The target is an HTH TetR-type domain-containing protein from Mycobacteriaceae.

Target sequence: MRRLRNTDSRTEQESAILKAAAEEVALVGIGRLSMDVVARQAGVSRSTLYRRFPSRDALITELGRQTFEFAMARLQTVAIDSGPQAASVAAFREGVRLLTGEPVMRRFLQLDGEFTATTEMVAEARLFLVSAATAMAKALRAAGATMSDHELMAVAEVHIRLAASLVQVNTDVLDVTDDDAVARYAKTYLAPLVH

Starting minibinder sequence: EEDYSASELFFLFVLARRGNGGNQDELVDALEKALDAFKESFRSSASSSSSSSSSWFDDELYRFFTETVESFIRRKRAA

Folding the sequences together gives this model.
Amino acid sequence: MRRLRNTDSRTEQESAILKAAAEEVALVGIGRLSMDVVARQAGVSRSTLYRRFPSRDALITELGRQTFEFAMARLQTVAIDSGPQAASVAAFREGVRLLTGEPVMRRFLQLDGEFTATTEMVAEARLFLVSAATAMAKALRAAGATMSDHELMAVAEVHIRLAASLVQVNTDVLDVTDDDAVARYAKTYLAPLVH
Amino acid sequence: EEDYSASELFFLFVLARRGNGGNQDELVDALEKALDAFKESFRSSASSSSSSSSSWFDDELYRFFTETVESFIRRKRAA
Repeated sequence: MRRLRNTDSRTEQESAILKAAAEEVALVGIGRLSMDVVARQAGVSRSTLYRRFPSRDALITELGRQTFEFAMARLQTVAIDSGPQAASVAAFREGVRLLTGEPVMRRFLQLDGEFTATTEMVAEARLFLVSAATAMAKALRAAGATMSDHELMAVAEVHIRLAASLVQVNTDVLDVTDDDAVARYAKTYLAPLVH
Repeated sequence: EEDYSASELFFLFVLARRGNGGNQDELVDALEKALDAFKESFRSSASSSSSSSSSWFDDELYRFFTETVESFIRRKRAA
């Protein structure tokens, strides 16, 4: 039985562990993540896994942090050179793509399994919304939007709330899996709000 | 390292809210430590004075996160 050892960097071991964790979360969800499966899939000993991530919760937290940071960075940097209305379209399309296409994000969104009805569930949604709207507002400003900070944040929140709602509740108005339709929707209904 | 980003604070909040594994008090304690680190990281960034260009958006994020997480911790410790 061969384990990853001194020939691999610690960063490479951590990356292998996180990749294995992401695959397991995508398959079975956060609640059923198995540290033994993660160690086996990553090619590390159980001892090495726990040295890097002292608990299952520590591993899940770091996986979530990386995934969320990647998503926010994508939203913040999309289409900066294209002007603010084109950036609105590109960021909305990217946001819908992230919500429908990232296995870990899908598990966090769909794993909720509950409506945002309790005080604590609303608080969780609030943190998500403010994070994503901040990333969007920064992207629109970097692309040249001239609206006040408050107005731009409000418009960014419209983008995030609409993307989340359309992905969460399917209707005939927009097929969220059709990338061109999502772009046309944003061009028609969202881009005109950004100046 | 002990830099806590908004993303890390968010996911610790998710874990503490959902309470899986029967160690919720431990998760709430970890969340409070992460909140304190988040505040310190933000104050350090603000005192380096380039923060005037980093913006109102960062201030708004900080306000929402600290208020929301503090309120949750108070509720959990009062129950």

All structures and binding outcomes here are computed predictions, and none has been measured.

Problem: What happens when Leu61 to Phe and Thr68 to Met are made in the binder's third helix?

Solution: The modelled interface deteriorates. Leu61 touches the target's Val130 and Ser131, whereas Phe61 keeps only Ser131. Met68, like the threonine, meets target Ala123 and Leu127. A rigid ring may fit less well at 61, but the effects of the two substitutions cannot be separated.

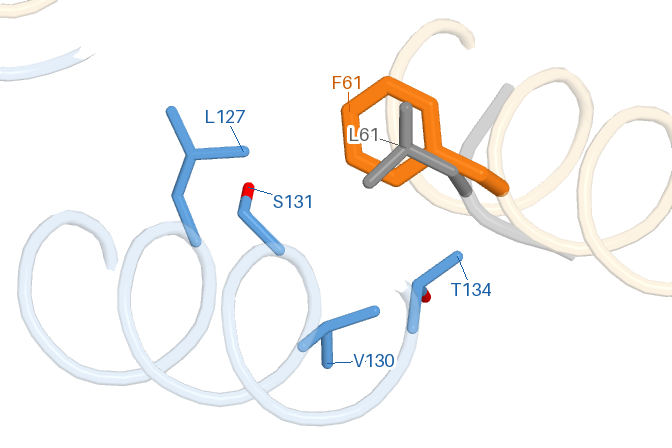
Leu61 to Phe beside target Val130 and Ser131, with the old side chain gray, the new one orange and target residues blue. Dashes in these pictures mark polar contacts in a single prediction; the description keeps to bonds found in a majority of the models.

Problem: How does the starting design respond to Phe57 to Lys and Phe64 to Ser, both in the third helix?

Solution: It scores far below its previous level and has no reliable placement on the target. Phe57 ordinarily lies against target Ala137, Lys138, Asp149, Leu152 and Met153, and Phe64 against Arg126 and Val130. Exchanging both rings for polar groups probably removes too much nonpolar surface.

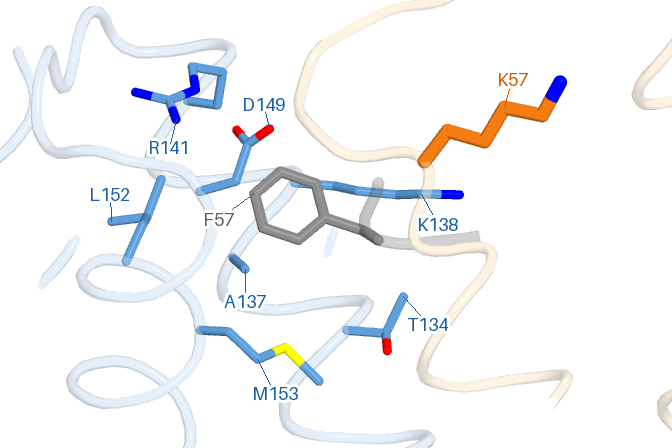
Phe57 to Lys, overlaid on the earlier pose, near target Ala137, Lys138, Asp149 and Met153.

Problem: What follows from Asp58 to Tyr and Phe65 to Pro in the same helix?

Solution: The variant badly underperforms in silico, and its pose is uncertain. Tyrosine cannot replace the salt bridge from Asp58 to target Lys138. Proline lacks the ring that Phe65 sets against target Leu127 and Val130, and it tends to disrupt helices. Either loss could matter.

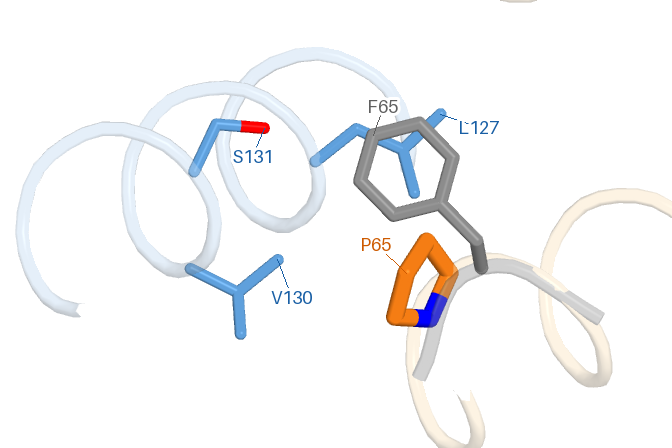
Phe65 to Pro, overlaid on the earlier pose, near target Leu127, Val130 and Ser131.

Problem: What do two methionines in the third helix, Leu61 to Met and Lys76 to Met, do?

Solution: The modelled interface deteriorates sharply, leaving no dependable pose. The charge that pairs Lys76 with target Glu120 is gone, and a more flexible chain replaces Leu61 beside target Val130 and Ser131. These contacts alone do not explain so large a drop.

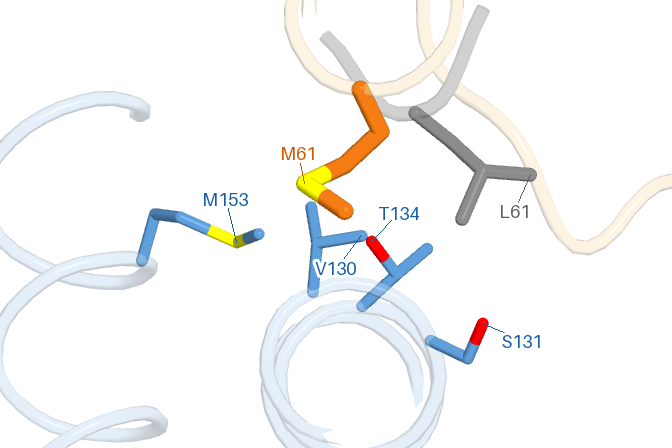
Leu61 to Met, overlaid on the earlier pose, near target Val130, Ser131 and Thr134.

Problem: How does Phe57 to Asn fare alongside Phe72 to Tyr, further along the third helix?

Solution: The pair scores far below the starting design, with no trustworthy binding geometry. Tyrosine retains the ring that Phe72 rests against target Glu120. Small, polar asparagine seems the likelier culprit, since it could hardly cover the patch from target Ala137 to Met153 as Phe57 does.

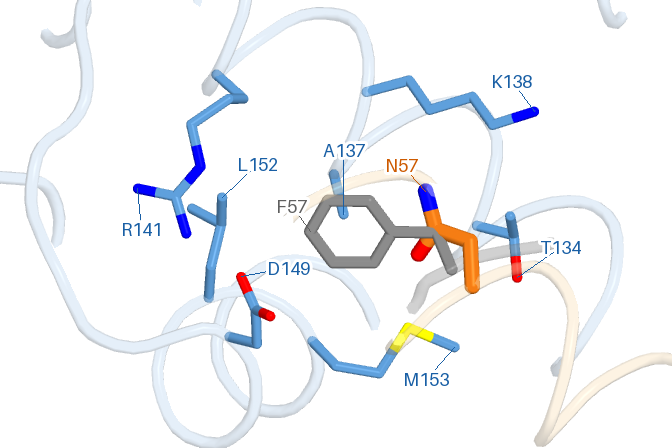
Phe57 to Asn near target Ala137, Lys138, Leu152 and Met153.

Problem: What comes of Phe10 to Ile in the first helix and Phe57 to Met in the third?

Solution: This variant underperforms in silico. Ile10 keeps target Leu127 and Phe128 but loses Phe68. Met57 abandons all the phenylalanine's partners and touches target Leu127 instead, while the salt bridge between binder Asp58 and target Lys138 disappears. The binder appears to shift, suggesting that nonpolar character alone is not enough at one or both positions.

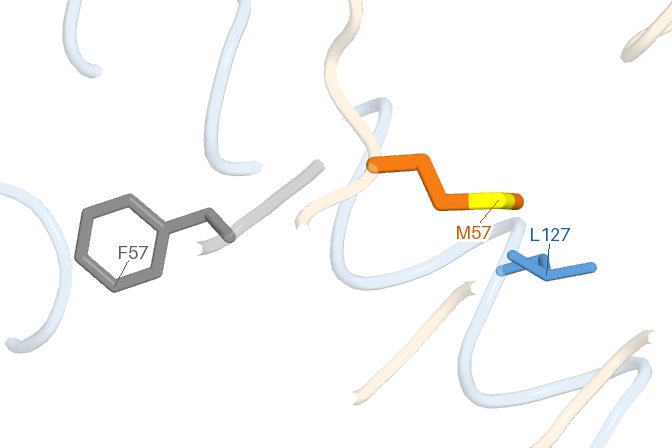
Phe57 to Met near target Leu127, with the old binder overlaid on the new pose.

Problem: What is the effect of Arg17 to Asn in the first helix and Phe65 to Trp in the third?

Solution: The design scores below the start. Asn17 hydrogen bonds to target Glu124 and the backbone of Glu120, but gives up the arginine's salt bridge to Glu124 and its contact with Met121. Trp65 keeps target Leu127 and trades Val130 for a hydrogen bond to Ser131. The new hydrogen bonds apparently do not repay the losses.

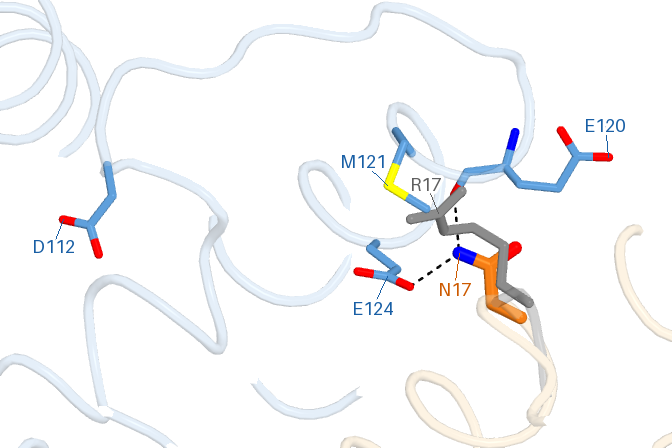
Arg17 to Asn near target Glu120, Met121 and Glu124.

Problem: Where does Leu15 to Ala in the first helix, combined with Leu61 to Phe, leave the design?

Solution: The modelled interface deteriorates, and the binder's position becomes uncertain. Alanine is probably too short to replace Leu15 against target Asp57 and Ile60. Phe61 also features in the first round's setback, so it may share the blame.

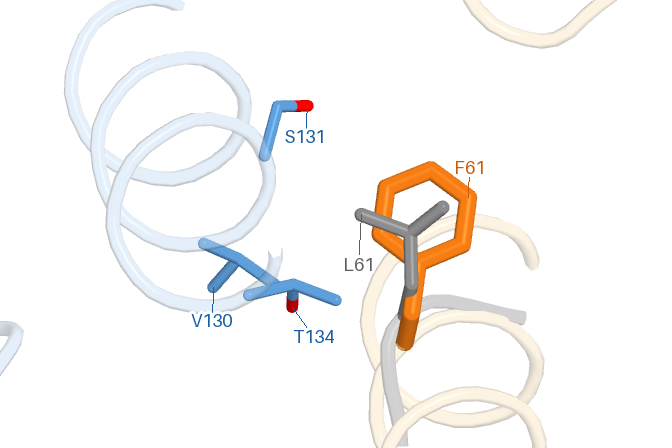
Leu61 to Phe near target Val130, Ser131 and Thr134.

Problem: What do Ser7 to Arg and Phe13 to Tyr do in the first helix?

Solution: Together they underperform in silico. Arg7 forms a salt bridge with target Glu69 but loses the serine's contacts with Arg65 and Phe68. Tyr13 retains target Ala123, Glu124 and Leu127, while binder Phe65 loses target Val130. An exposed salt bridge may be worth less than the packing surrendered.

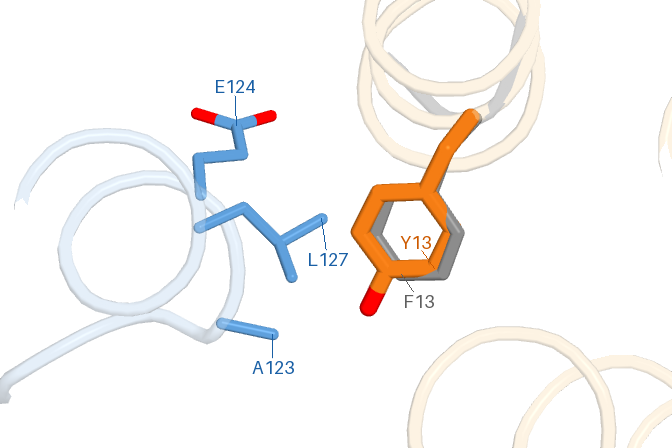
Phe13 to Tyr near target Ala123, Glu124 and Leu127, with the old binder overlaid on the new pose.

Problem: What about Ser7 to Trp with Phe11 to Val, one helical turn apart?

Solution: The modelled interface improves, and both substitutions carry forward. Where serine touches target Arg65 and Phe68, Trp7 spreads across Phe68, Glu69, Met72, Phe128, Ser131 and Ala132. Val11 gives up target Phe68 but keeps Thr61, Gly64 and Phe108. The broad indole ring plausibly covers a largely nonpolar patch, and the smaller valine may make room for it.

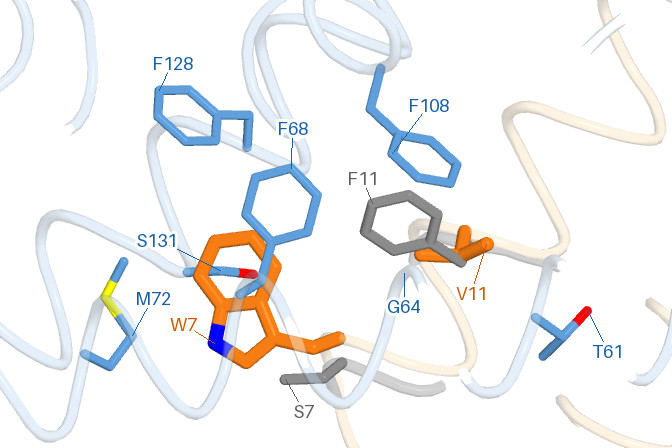
Ser7 to Trp and Phe11 to Val among target Thr61, Phe68, Met72, Phe108 and Phe128.

Problem: How do Val14 to Met and Arg17 to Ala, also in the first helix, affect this new design?

Solution: It outperforms its parent in silico and becomes the best design so far. Val14 touches only target Glu124, whereas the longer Met14 also reaches the nonpolar Ile30 and Phe108. Ala17 merely grazes target Glu120 and forfeits the salt bridge to Glu124. At target Glu120, binder Arg75 takes over the salt bridge from Lys76. Extra nonpolar packing is a plausible source of the gain, and Arg17 is dispensable in this setting.

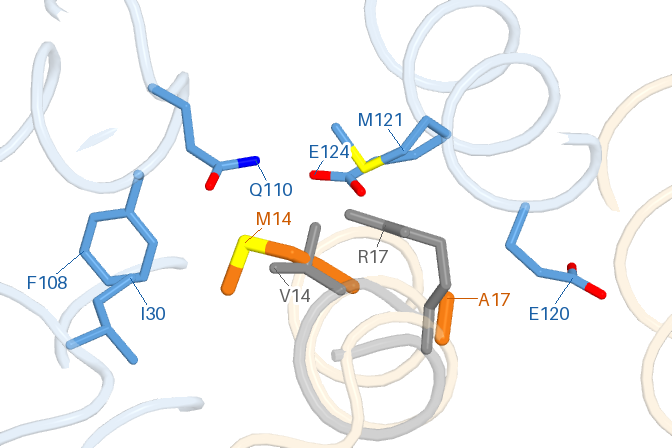
Val14 to Met and Arg17 to Ala near target Ile30, Phe108, Glu120 and Glu124.

Problem: What happens with Trp7 to Leu and Arg18 to Asn in the first helix?

Solution: The variant scores below the best design so far. Leu7 touches target Arg65, Phe68 and Glu69, but no longer Met72, Phe128, Ser131 or Ala132. Asn18 hydrogen bonds to target Gln110 and Glu124, losing the arginine's salt bridge to Glu124 and its hydrogen bond to the Phe108 backbone. Shorter reach at either position could account for the decline.

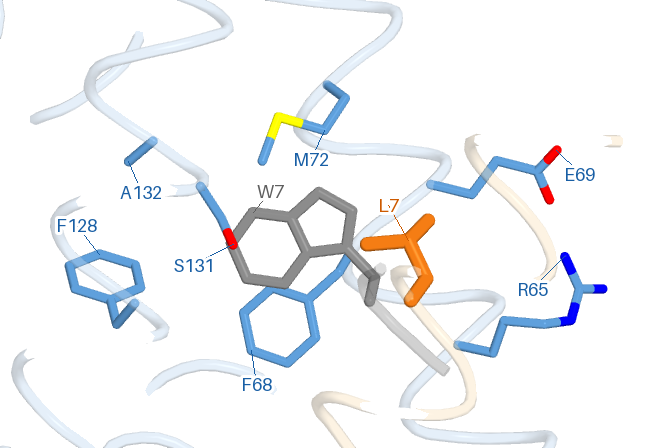
Trp7 to Leu near target Phe68, Glu69, Met72 and Phe128.

Problem: What results from Ser50 to Gly in a loop and Thr68 to Val in the third helix?

Solution: The modelled interface holds about level, and neither is kept. Binder position 50 has no lasting contact with the target in either form. Valine, similar in shape to threonine, keeps target Leu127 and adds Ala123, with no evident benefit.

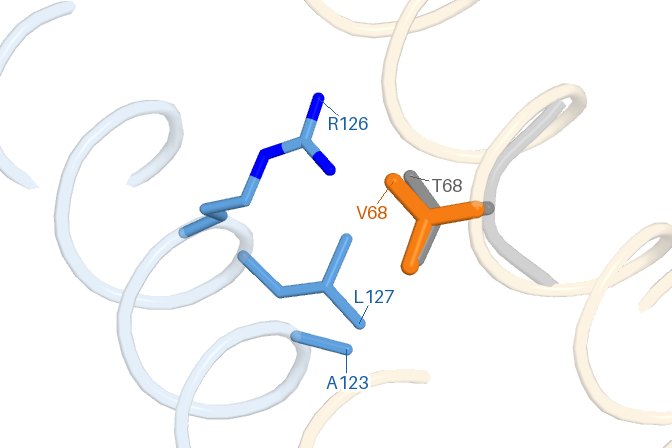
Thr68 to Val near target Ala123, Arg126 and Leu127.

Problem: How do Leu12 to Ile in the first helix and Phe64 to Val in the third compare with the best design so far?

Solution: They score above it, and both are retained. Ile12 rests against target Thr61, which leucine only brushes. Val64 keeps target Arg126 and Val130 while releasing Leu127. Binder Leu61 moves from target Val130 to Thr134, and Lys76 regains its salt bridge to target Glu120. Compact side chains may let the helices settle more closely, though neither substitution is tested alone.

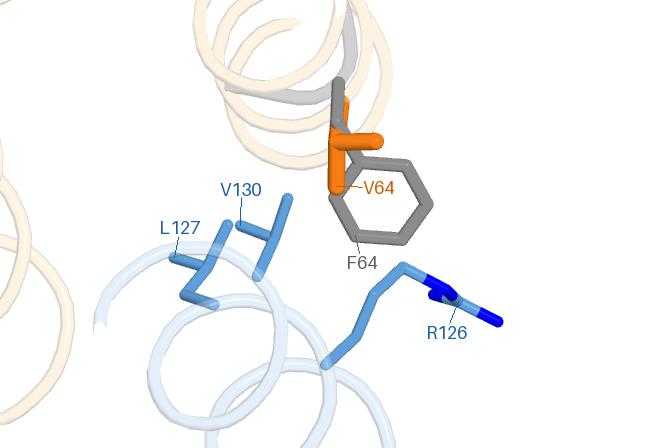
Phe64 to Val near target Arg126, Leu127 and Val130.

Problem: What follows from Glu8 to Trp in the first helix and Val64 to Glu in the third?

Solution: The modelled interface deteriorates greatly, and no pose is convincing. Glu8 normally lies against target Thr61 and Arg65, where tryptophan may be too bulky. Glu64 would put a charge beside the nonpolar target Val130, albeit near Arg126. Like the earlier serine variant, this hints that binder position 64 prefers a nonpolar group.

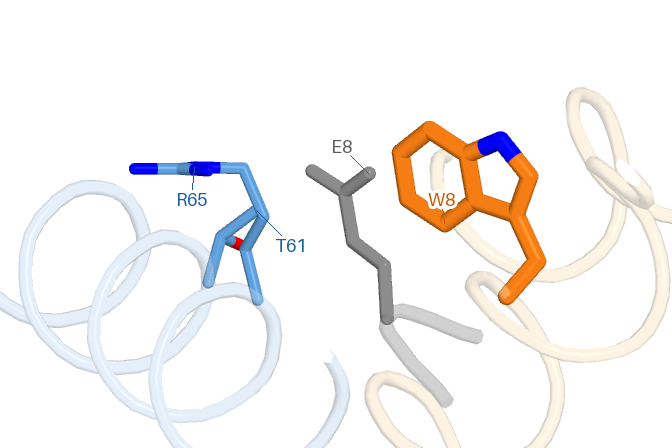
Glu8 to Trp near target Thr61 and Arg65.

Problem: What do Asn23 to Arg in a loop and Phe57 to Tyr in the third helix bring?

Solution: The design scores about the same, so neither is adopted. Asn23 makes no stable contact, while Arg23 pairs with target Asp57 but also approaches the like-charged Arg56. Tyr57 keeps most of the phenylalanine's partners, loses target Leu152 and hydrogen bonds to Arg141 and Asp149. Gains and costs may cancel at each site.

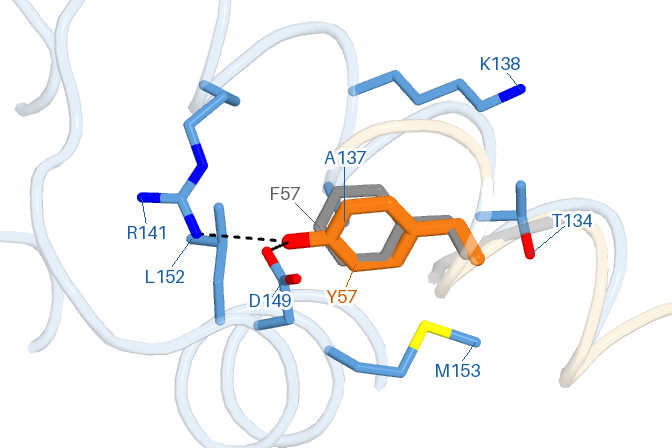
Phe57 to Tyr near target Lys138, Arg141, Asp149 and Leu152.

Problem: And if Phe57 to Tyr is paired with Ala6 to Pro at the start of the first helix?

Solution: Performance in silico is essentially unchanged, and the pair is not kept. Pro6 contacts target Ser131, which alanine scarcely reaches, and proline is often tolerated in a helix's first turn. Tyr57 repeats its hydrogen bonds to target Arg141 and Asp149. Unlike the lysine, asparagine and methionine variants, both tyrosine variants hold their ground, suggesting that the ring matters.

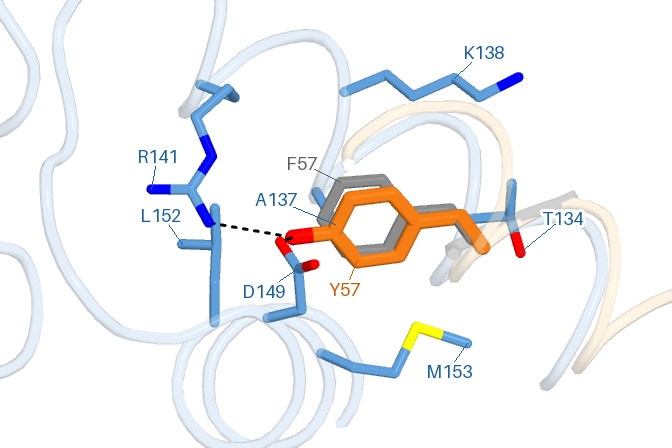
Phe57 to Tyr near target Ala137, Arg141, Asp149 and Met153.

The best design overall carries Ser7 to Trp, Phe11 to Val, Leu12 to Ile, Val14 to Met, Arg17 to Ala and Phe64 to Val. It scores far above the start and has a confidently predicted interface.

Final sequence: EEDYSAWELFVIFMLAARGNGGNQDELVDALEKALDAFKESFRSSASSSSSSSSSWFDDELYRVFTETVESFIRRKRAA

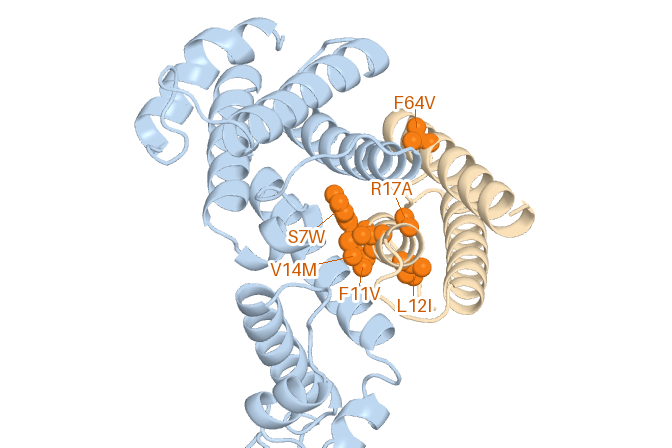
The final complex, with the target pale blue, the binder pale orange and side chains that differ from the start as orange spheres.

The predictions favor two binder helices with well-fitted, mostly nonpolar faces, although paired substitutions leave individual credit uncertain. In the first helix, they favor a large aromatic at 7 against target Phe68, Met72 and Phe128, and a long nonpolar chain at 14 reaching Ile30 and Phe108. Binder positions 11 and 12 suit compact, branched residues, and 17 can be small. Phe10, Phe13 and Leu15 supply further packing, while Arg18 pairs with target Glu124.

In the third helix, the predictions favor Phe or Tyr at 57 beside target Ala137 and Met153, leucine at 61, valine at 64 and phenylalanine at 65 against target Leu127 and Val130. Binder Asp58 and Lys76 complement target Lys138 and Glu120. They disfavor removing the ring at 57, polar residues at 64, proline in mid-helix, and giving up packing for an extra hydrogen bond or salt bridge.